Editing a nanobody against a Streptomyces MmoB/DmpM family protein

Target, an MmoB/DmpM family protein from Streptomyces: MGTVSGEEQHNAAKMVGPVIRGTDSELAEAIIVAIEEDNQGKTVEVIDRGGYIRIQVEWECRLTRASLESELGSPYPLSQIESVLTAFAGRMKTTEEQLIWCLERRETGDADS

Starting nanobody (numbered sequentially, not by an antibody scheme): QVQLQESGGGLVQAGGSLRLSCAASGSIDNILVVGWYRQAPGKEREFVAGIYILGNTKYADSVKGRFTISRDNDTVYLQMNSLKPEDTAVYYCAASLLGSSPRGGRADYWGQGTQVTVSS

The two are predicted to dock like this:
């Protein structure tokens, strides 16, 4: 894996969150709003790349079923999000009640521990 | 720093129409939603309509089919048709930004309000 020359910002390495299709704009927007609600006190960045929308939060990004259903006004099992989730940054943890994207566990220095 | 300036309020006969405008200025690139709220005397402020970052709209049940929210660049409009005396209220433009909305979807910025009075 060649060294990225640094034209990508090093701060992006701490940003986590989903990349979703924007083709169903109501669902995409509901996901944006739910993430805003579920990550209060953090900067939420939304980057629209035409057909895909990148949503990024520092360190940990949470999306709860409750917030998403509140925005949609109808039930939405989180397993259905795979139909629009095209990529993500970080490690994704899935339960019936929420999705969490977080930085991968740090293992540097663990060889001596 | 977002400034919101409402205009278009006034007195109108029942069944008439008004168009409210909300001009947004300042750091508006990160607006998640711009919406209208209203407050009648002796009542709590209530949501009327909102237009979201991807262009989707939401309306209170009491105004669906009569009110239309739209956006043109930095200005959000509320077209109010078939007005009823119960629509009489001060109408407030409100905006929430990405990353600065602290809790519960409450608006971060508010205009000063514009009076709408619907006479029978």
């Amino acid at each position: 894996m060649g060294t990225v020359s640094g034209e990508e910002q090093h701060n992006a390495a701490k940003m986590v969150g989903p990349v979703i299709r924007g083709t169903d704009s109501e669902l995409a927007e509901a996901i944006i709003v739910a993430i805003e609600e579920d990550n209060q006190g953090k900067t939420v960045e939304v980057i629209d790349r035409g057909g895909y929308i990148r949503i990024q939060v520092e360190w940990e990004c949470r999306l709860t079923r409750a917030s998403l259903e509140s925005e949609l006004g109808s039930p939405y099992p989180l397993s259905q999000i795979e139909s629009v989730l095209t990529a993500f940054a970080g490690r994704m943890k899935t339960t019936e009640e929420q999705l969490i994207w977080c930085l991968e566990r740090r293992e540097t220095g663990d060889a001596d521990s | 720093q977002v400034q919101l300036q409402e205009s278009g309020g006034g007195l109108v006969q029942a069944g008439g129409s008004l168009r409210l405008s909300c001009a947004a200025s300042g750091s508006i690139d990160n607006i998640l939603v711009v919406g209208w709220y209203r407050q009648a005397p002796g009542k709590e402020r209530e949501f009327v309509a909102g237009i979201y970052i991807l262009g989707n709209t939401k309306y209170a049940d009491s105004v669906k089919g009569r009110f239309t929210i739209s956006r043109d660049n930095d200005t959000v409009y509320l077209q109010m048709n078939s007005l009823k005396p119960e629509d009489t209220a001060v109408y407030y433009c409100a905006a929430s930004l990405l990353g600065s909305s602290p809790r519960g979807g409450r608006a971060d910025y508010w205009g000063q309000g514009t009076q709408v009075t619907v006479s029978s």

Every structure and binding outcome below comes from computation, and none has been measured.

1. Editing the binder with N56D, K58F and S101F gives a much poorer predicted binder. In CDR2, N56 hydrogen-bonds to target S25 and E29 and rests against E26, whereas K58 only grazes target E71, and S101 in CDR3 brushes target E36 and Q40. The mutant cannot be placed reliably on the target. An aspartate beside glutamates is probably repelled, although the edits are not tested separately.

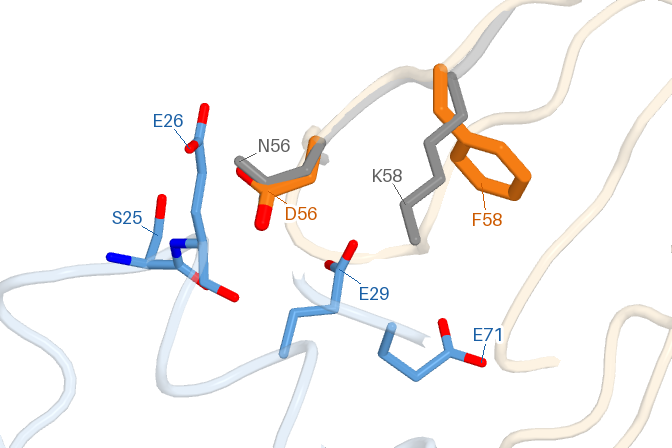
Binder edits N56D and K58F laid onto the earlier pose near target S25, E26, E29 and E71, with old side chains gray, new ones orange and target residues blue. These views use one predicted model apiece and draw its polar contacts as dashes; the text follows the consensus of the predictions, so the two can differ.

2. L97I, L98E and S101F, all in CDR3, are predicted to weaken binding greatly. L98 normally lies against target V46, while L97 and S101 make only glancing contact around target E36. No dependable pose emerges. Putting a charged glutamate next to a nonpolar valine is a plausible cause, but the other edits may contribute.

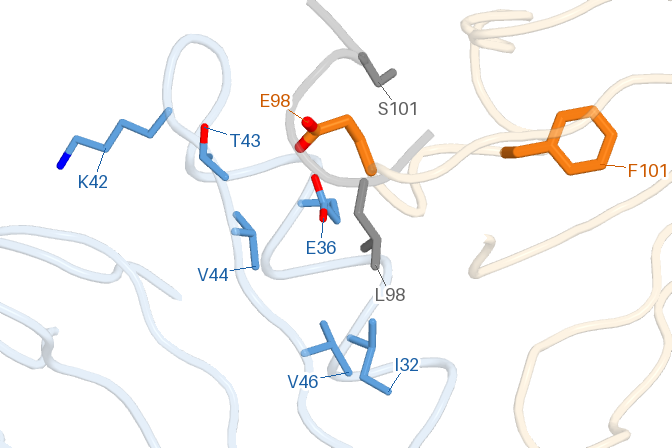
Binder edits L98E and S101F with target I32, E36, V44 and V46.

3. I53V in CDR2 is a predicted loss. Binder I53 sits against target I32, a hydrophobic side chain on a helix, and with valine the binding geometry becomes uncertain. Valine is still nonpolar and branched but is one carbon shorter, which suggests that reach matters here.

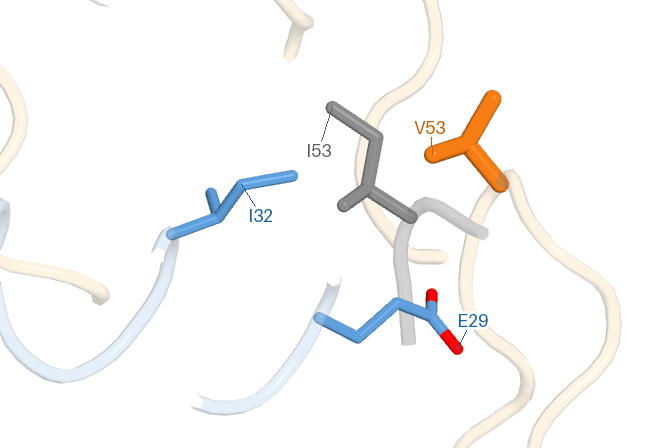
Binder edit I53V with target E29 and I32.

4. The CDR3 edits L98F, R103N and G104P bring a large predicted loss. Beforehand, L98 contacts target V46, R103 leans on target Q40, and G104 just reaches that same glutamine. The mutant has no trustworthy placement to inspect. A bulkier ring could crowd the valine, or proline could restrict a bend that glycine allows.

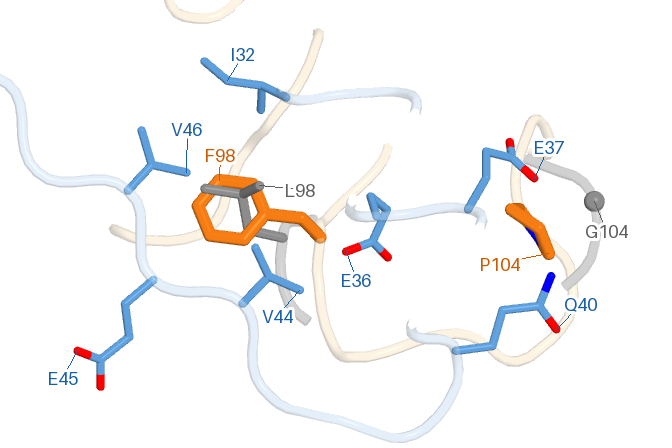
Binder edits L98F and G104P with target I32, E36, Q40 and V46.

5. With I53Y, N56H and R103Q, the nanobody is a far poorer predicted binder. The edits replace the side chains that meet target I32, the S25/E26/E29 patch and Q40, respectively, and the complex is no longer modelled with confidence. Both CDR2 positions receive rings, which may be too large to fit against the helix.

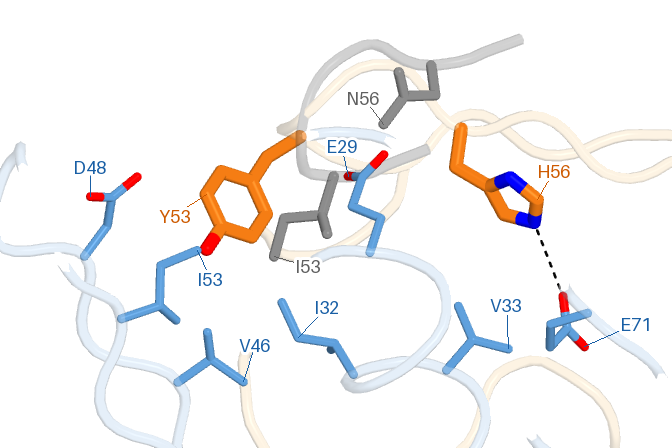
Binder edits N56H and I53Y with target E29, I32, V33 and V46.

6. N30R in CDR1 is predicted to strengthen binding. N30 has no lasting contact, but arginine forms a salt bridge with target E45 and a hydrogen bond to the backbone of target V44. Its length and positive charge apparently let it reach an acidic strand that asparagine leaves unused. This mutant replaces the starting sequence as the best design so far.

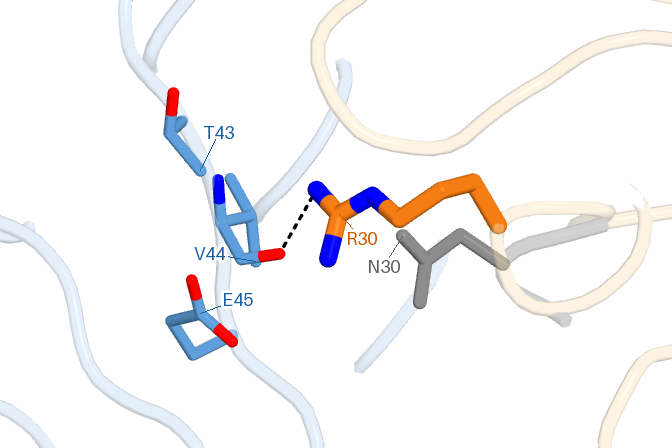
Binder edit N30R with target T43, V44 and E45.

7. Adding G99S, S100T and P102Y in CDR3 produces a large predicted gain. S99 keeps the backbone hydrogen bond that glycine makes to target E36, and adds a bond to the backbone of target K42 and a backbone-to-backbone bond with target V44. Position 100 gives up its own backbone bond to E36 and only skims target G41 to T43. Position 102 goes from brushing target Q40 to having no regular partner.

The unedited binder residue S101 now hydrogen-bonds to target T43 and E58. The loop seems to settle along the target's strand, with S99 a likely contributor, though no edit is isolated. All three are carried forward.

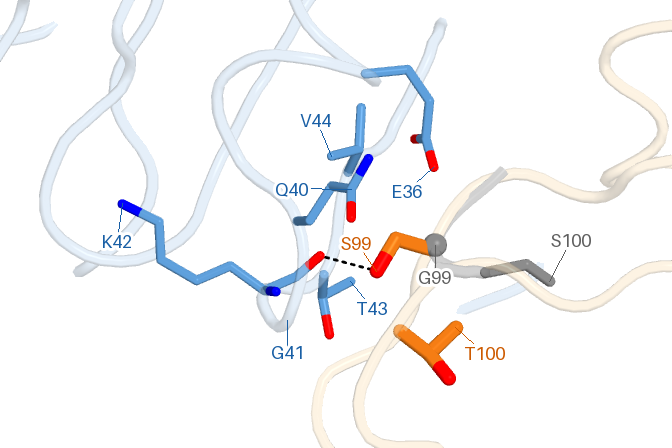
Binder edits G99S and S100T with target E36 and Q40 to V44.

8. I28V, V33L and R106K make a much poorer predicted binder than the best design so far. Binder positions 28 and 33, in CDR1, have no stable contact before or after. In CDR3, R106 has a salt bridge to target E37 that lysine does not keep. Elsewhere, binder I53 leaves target I32, S101 loses its backbone bond to target T43, L32 shifts from target E36 to V33, and L98 meets target E36. Conservative edits may therefore be reshaping the loops indirectly.

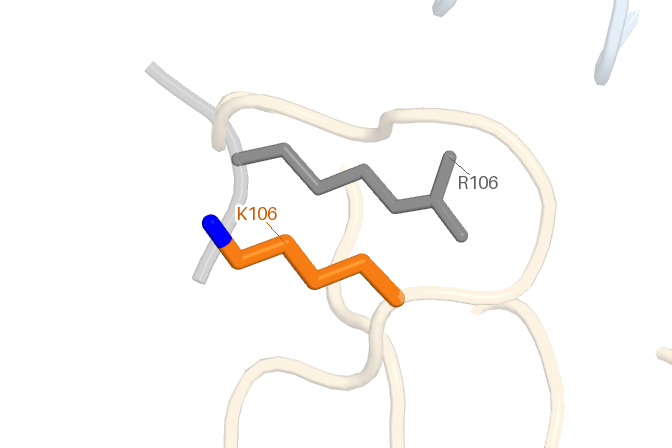
Binder edit R106K, with the old binder laid onto the new pose and no target residue close enough to draw.

9. R103G and A107R in CDR3 make a better predicted binder. By this stage position 103 has no persistent contact, as either arginine or glycine. A107 has none either, but R107 forms a salt bridge with target E36, while the bridge from binder R106 to target E37 disappears. The new pairing may be better placed, or glycine may help the loop adjust. Both edits join the best design so far.

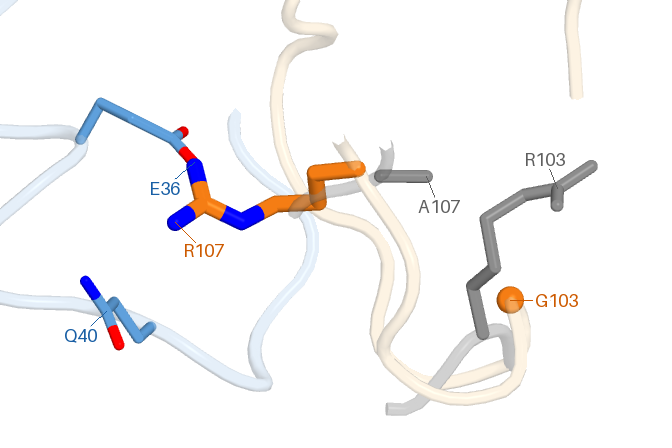
Binder edits A107R and R103G with target E36 and Q40.

10. I53V, tried on this updated background, is predicted to weaken binding. Isoleucine now spans target I32 on the helix and V46 on the strand. Valine keeps the I32 contact and gains a backbone hydrogen bond to target E29, but no longer reaches V46. The new bond apparently does not make up for the lost hydrophobic contact, and the result agrees with mutant 3.

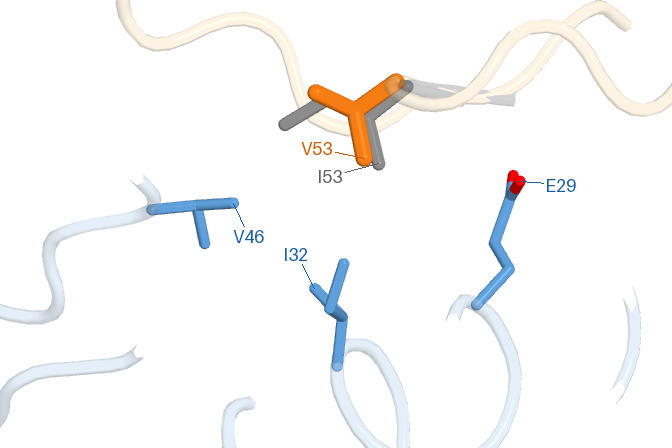
Binder edit I53V with target E29, I32 and V46.

11. S101Y together with R107Y is a large predicted loss. Y101 only brushes target G41 and T43, without serine's hydrogen bonds to T43 and E58, and Y107 has nothing to replace the salt bridge to target E36. Binder I53 also slips off target I32. New contacts, including a salt bridge from R106 to target E71, seem insufficient compensation. Tyrosine probably offers too much bulk at one site and lacks the needed charge at the other.

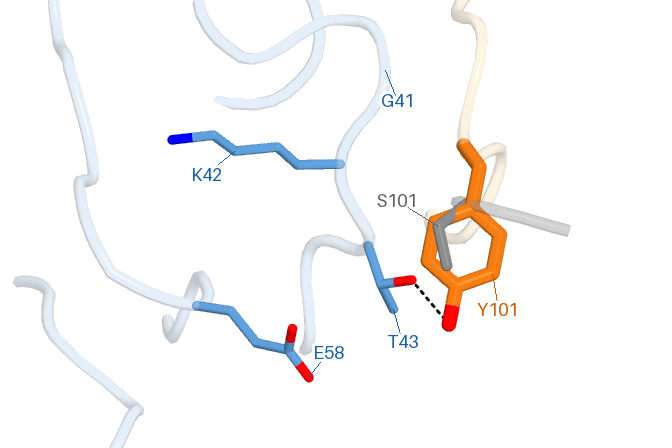
Binder edit S101Y with target G41, K42, T43 and E58.

12. L54E in CDR2 is predicted to weaken binding sharply. Leucine nestles among target A28, E29, I32 and I53, with its backbone hydrogen-bonded to E29. The glutamate mutant finds no convincing pose. Because this is a single edit, the effect belongs to position 54, and the likely reason is a negative charge forced into a largely nonpolar patch bordered by an acid.

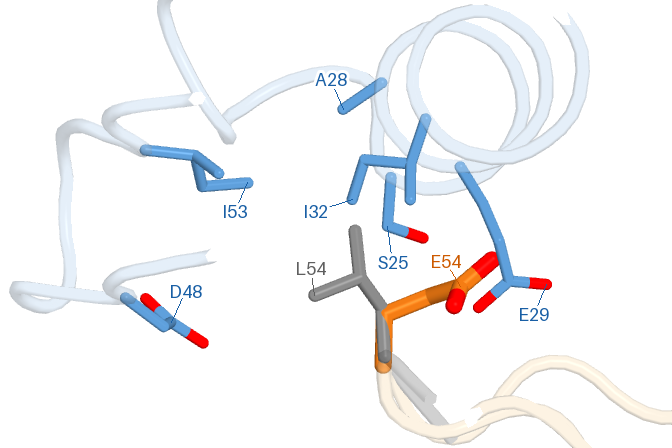
Binder edit L54E laid onto the earlier pose, with target A28, E29, I32, D48 and I53.

13. Pairing I53V with R107F yields a far poorer predicted binder. The original side chains supply contact with target I32 and V46 and the salt bridge to target E36, and the mutant's position is unresolved. I53V alone costs less on the same background, so R107F appears to add to the damage, presumably because phenylalanine cannot pair with a carboxylate.

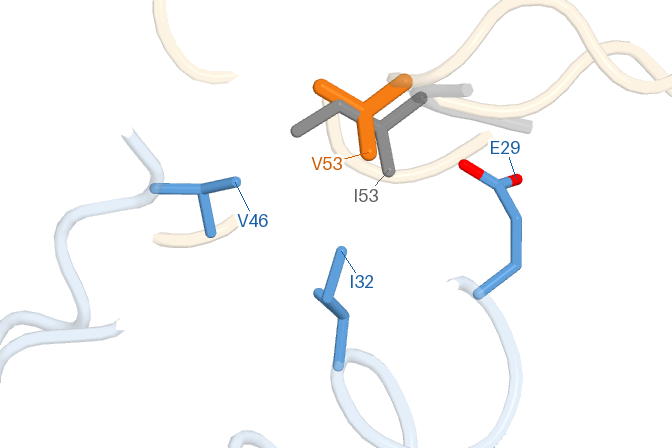
Binder edit I53V with target E29, I32 and V46.

14. L32I, Y52L and S99K, one in each CDR, amount to a large predicted loss. In the best design so far, L32 rests on target E36, Y52 covers target E29 and V33, and S99 hydrogen-bonds with target E36, K42 and V44. No reliable complex is obtained. Lysine may not fit where serine tucks against the target backbone, and leucine lacks tyrosine's broad face, but their effects cannot be separated.

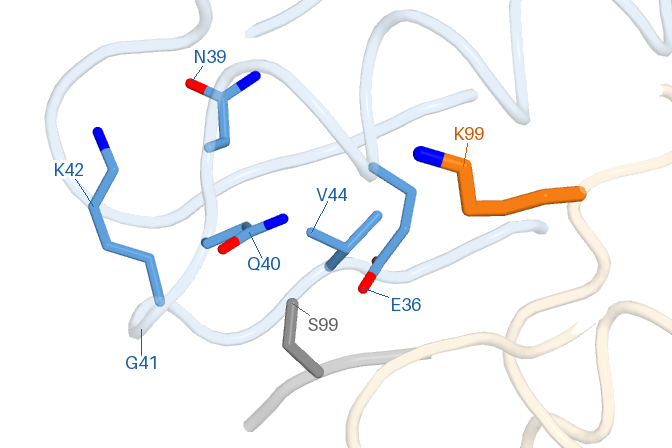
Binder edit S99K laid onto the earlier pose, with target E36, N39 to K42 and V44.

15. I53R and S99P are predicted to weaken binding substantially. Arginine brings charge to the site between target I32 and V46. Proline has neither the hydroxyl nor the backbone NH that serine can offer around target E36, K42 and V44. Either change could plausibly disrupt the interface, and the modelled pose is too uncertain to tell which does.

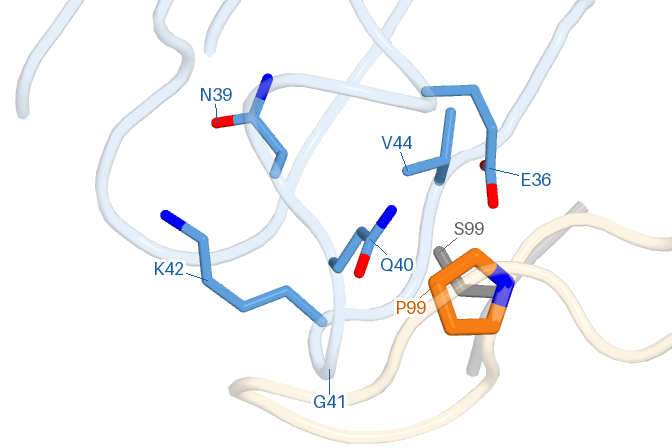
Binder edit S99P laid onto the earlier pose, with target E36, N39 to K42 and V44.

16. N56K alone gives a much poorer predicted binder. Asparagine hydrogen-bonds to both the backbone and side chain of target S25, as well as to E29, and with lysine the nanobody has no well-defined placement. A positive charge might look attractive beside target E26 and E29, but the site seems to need a short amide that can both donate and accept hydrogen bonds.

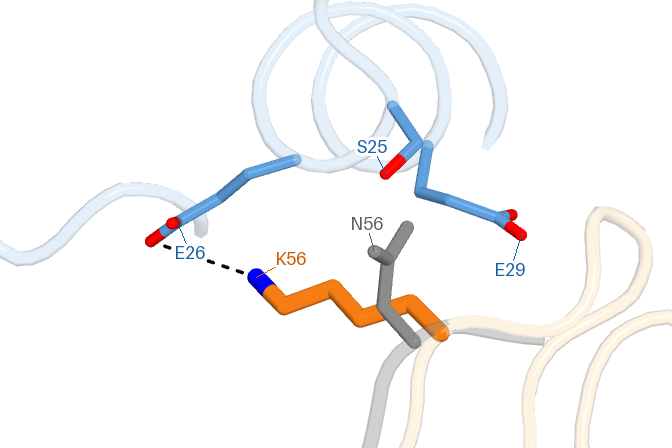
Binder edit N56K with target S25, E26 and E29.

17. Combining R30E, I53T and S101E leads to a large predicted loss. R30 normally pairs with target E45 and S101 bonds to target T43 and E58, so each new glutamate would face another acid. Threonine also makes the side chain facing target I32 and V46 shorter and more polar. All are reasonable suspects, with no credible pose to distinguish them.

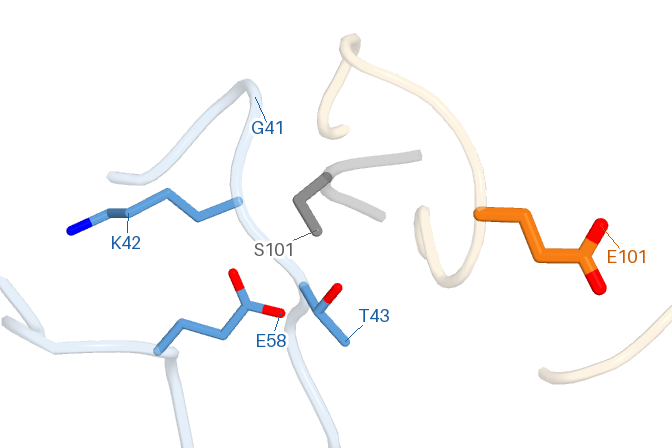
Binder edit S101E laid onto the earlier pose, with target G41, K42, T43 and E58.

18. The mutant carrying I53S and L54Q is a far poorer predicted binder. These neighbouring CDR2 positions ordinarily cover target A28, I32, V46 and I53, and the new sequence cannot be positioned with any certainty. Making both side chains polar probably removes much of the benefit of burying that hydrophobic surface.

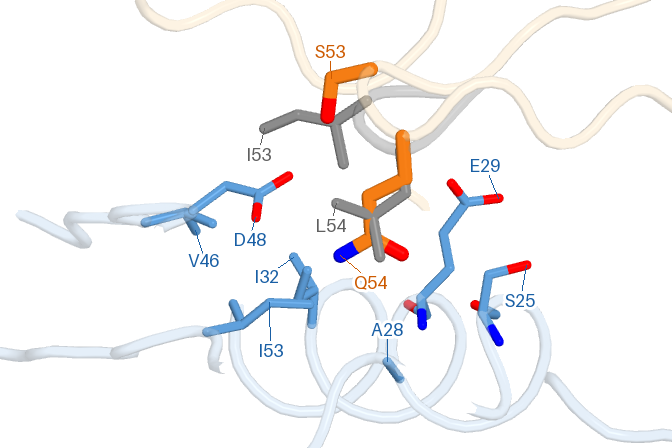
Binder edits L54Q and I53S laid onto the earlier pose, with target A28, E29, I32, V46 and I53.

19. L54F is predicted to weaken binding greatly. Phenylalanine keeps the backbone bond to target E29 and still touches target E29, I32 and I53, but exchanges A28 for D48. Binder I53 loses target I32 and V46, and R30 loses its bond to the backbone of target V44. New contacts from L32 to target I32 and V33, and from Y52 to target E71, do not offset this. The ring seems too large for the site, displacing its neighbours.

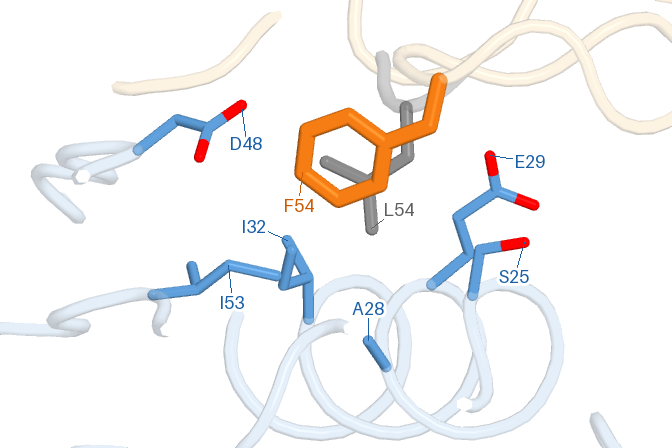
Binder edit L54F with target A28, E29, I32, D48 and I53.

The best design overall is mutant 9, which carries N30R, G99S, S100T, P102Y, R103G and A107R. It is a much better predicted binder than the starting nanobody, and its interface is modelled with confidence.

Final sequence: QVQLQESGGGLVQAGGSLRLSCAASGSIDRILVVGWYRQAPGKEREFVAGIYILGNTKYADSVKGRFTISRDNDTVYLQMNSLKPEDTAVYYCAASLLSTSYGGGRRDYWGQGTQVTVSS

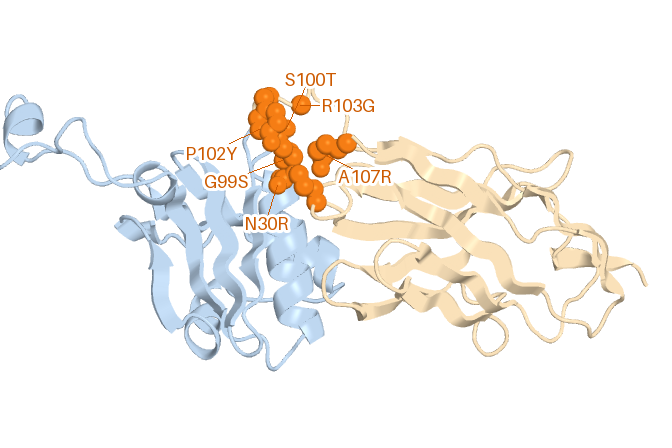
The whole final complex, with the target pale blue, the binder pale orange and side chains that differ from the start as orange spheres.

Against this target, the predictions favor a closely fitted hydrophobic centre in CDR2. Binder I53 spans target I32 and V46, and binder L54 sits among target A28, I32 and I53. Size appears to matter as much as hydrophobicity, since valine at 53 and phenylalanine at 54 are each predicted losses. Next to them, the preferred partner for target S25 and E29 is the small amide of N56. Binder L32, Y52 and L98 extend the contact to target E36, V33 and V46, respectively, though they are only ever edited in combination.

Around that centre, the predictions favor arginines that reach target glutamates, R30 to E45 and R107 to E36, with the cleanest evidence for R30. They also favor small hydrogen-bonding residues in CDR3, where S99 and S101 lie along target K42 to V44 and engage E36 and E58. They argue against acidic side chains facing this acid-rich surface, polar or charged replacements at binder positions 53 and 54, lysine at 56, and bulky residues or proline in place of those serines.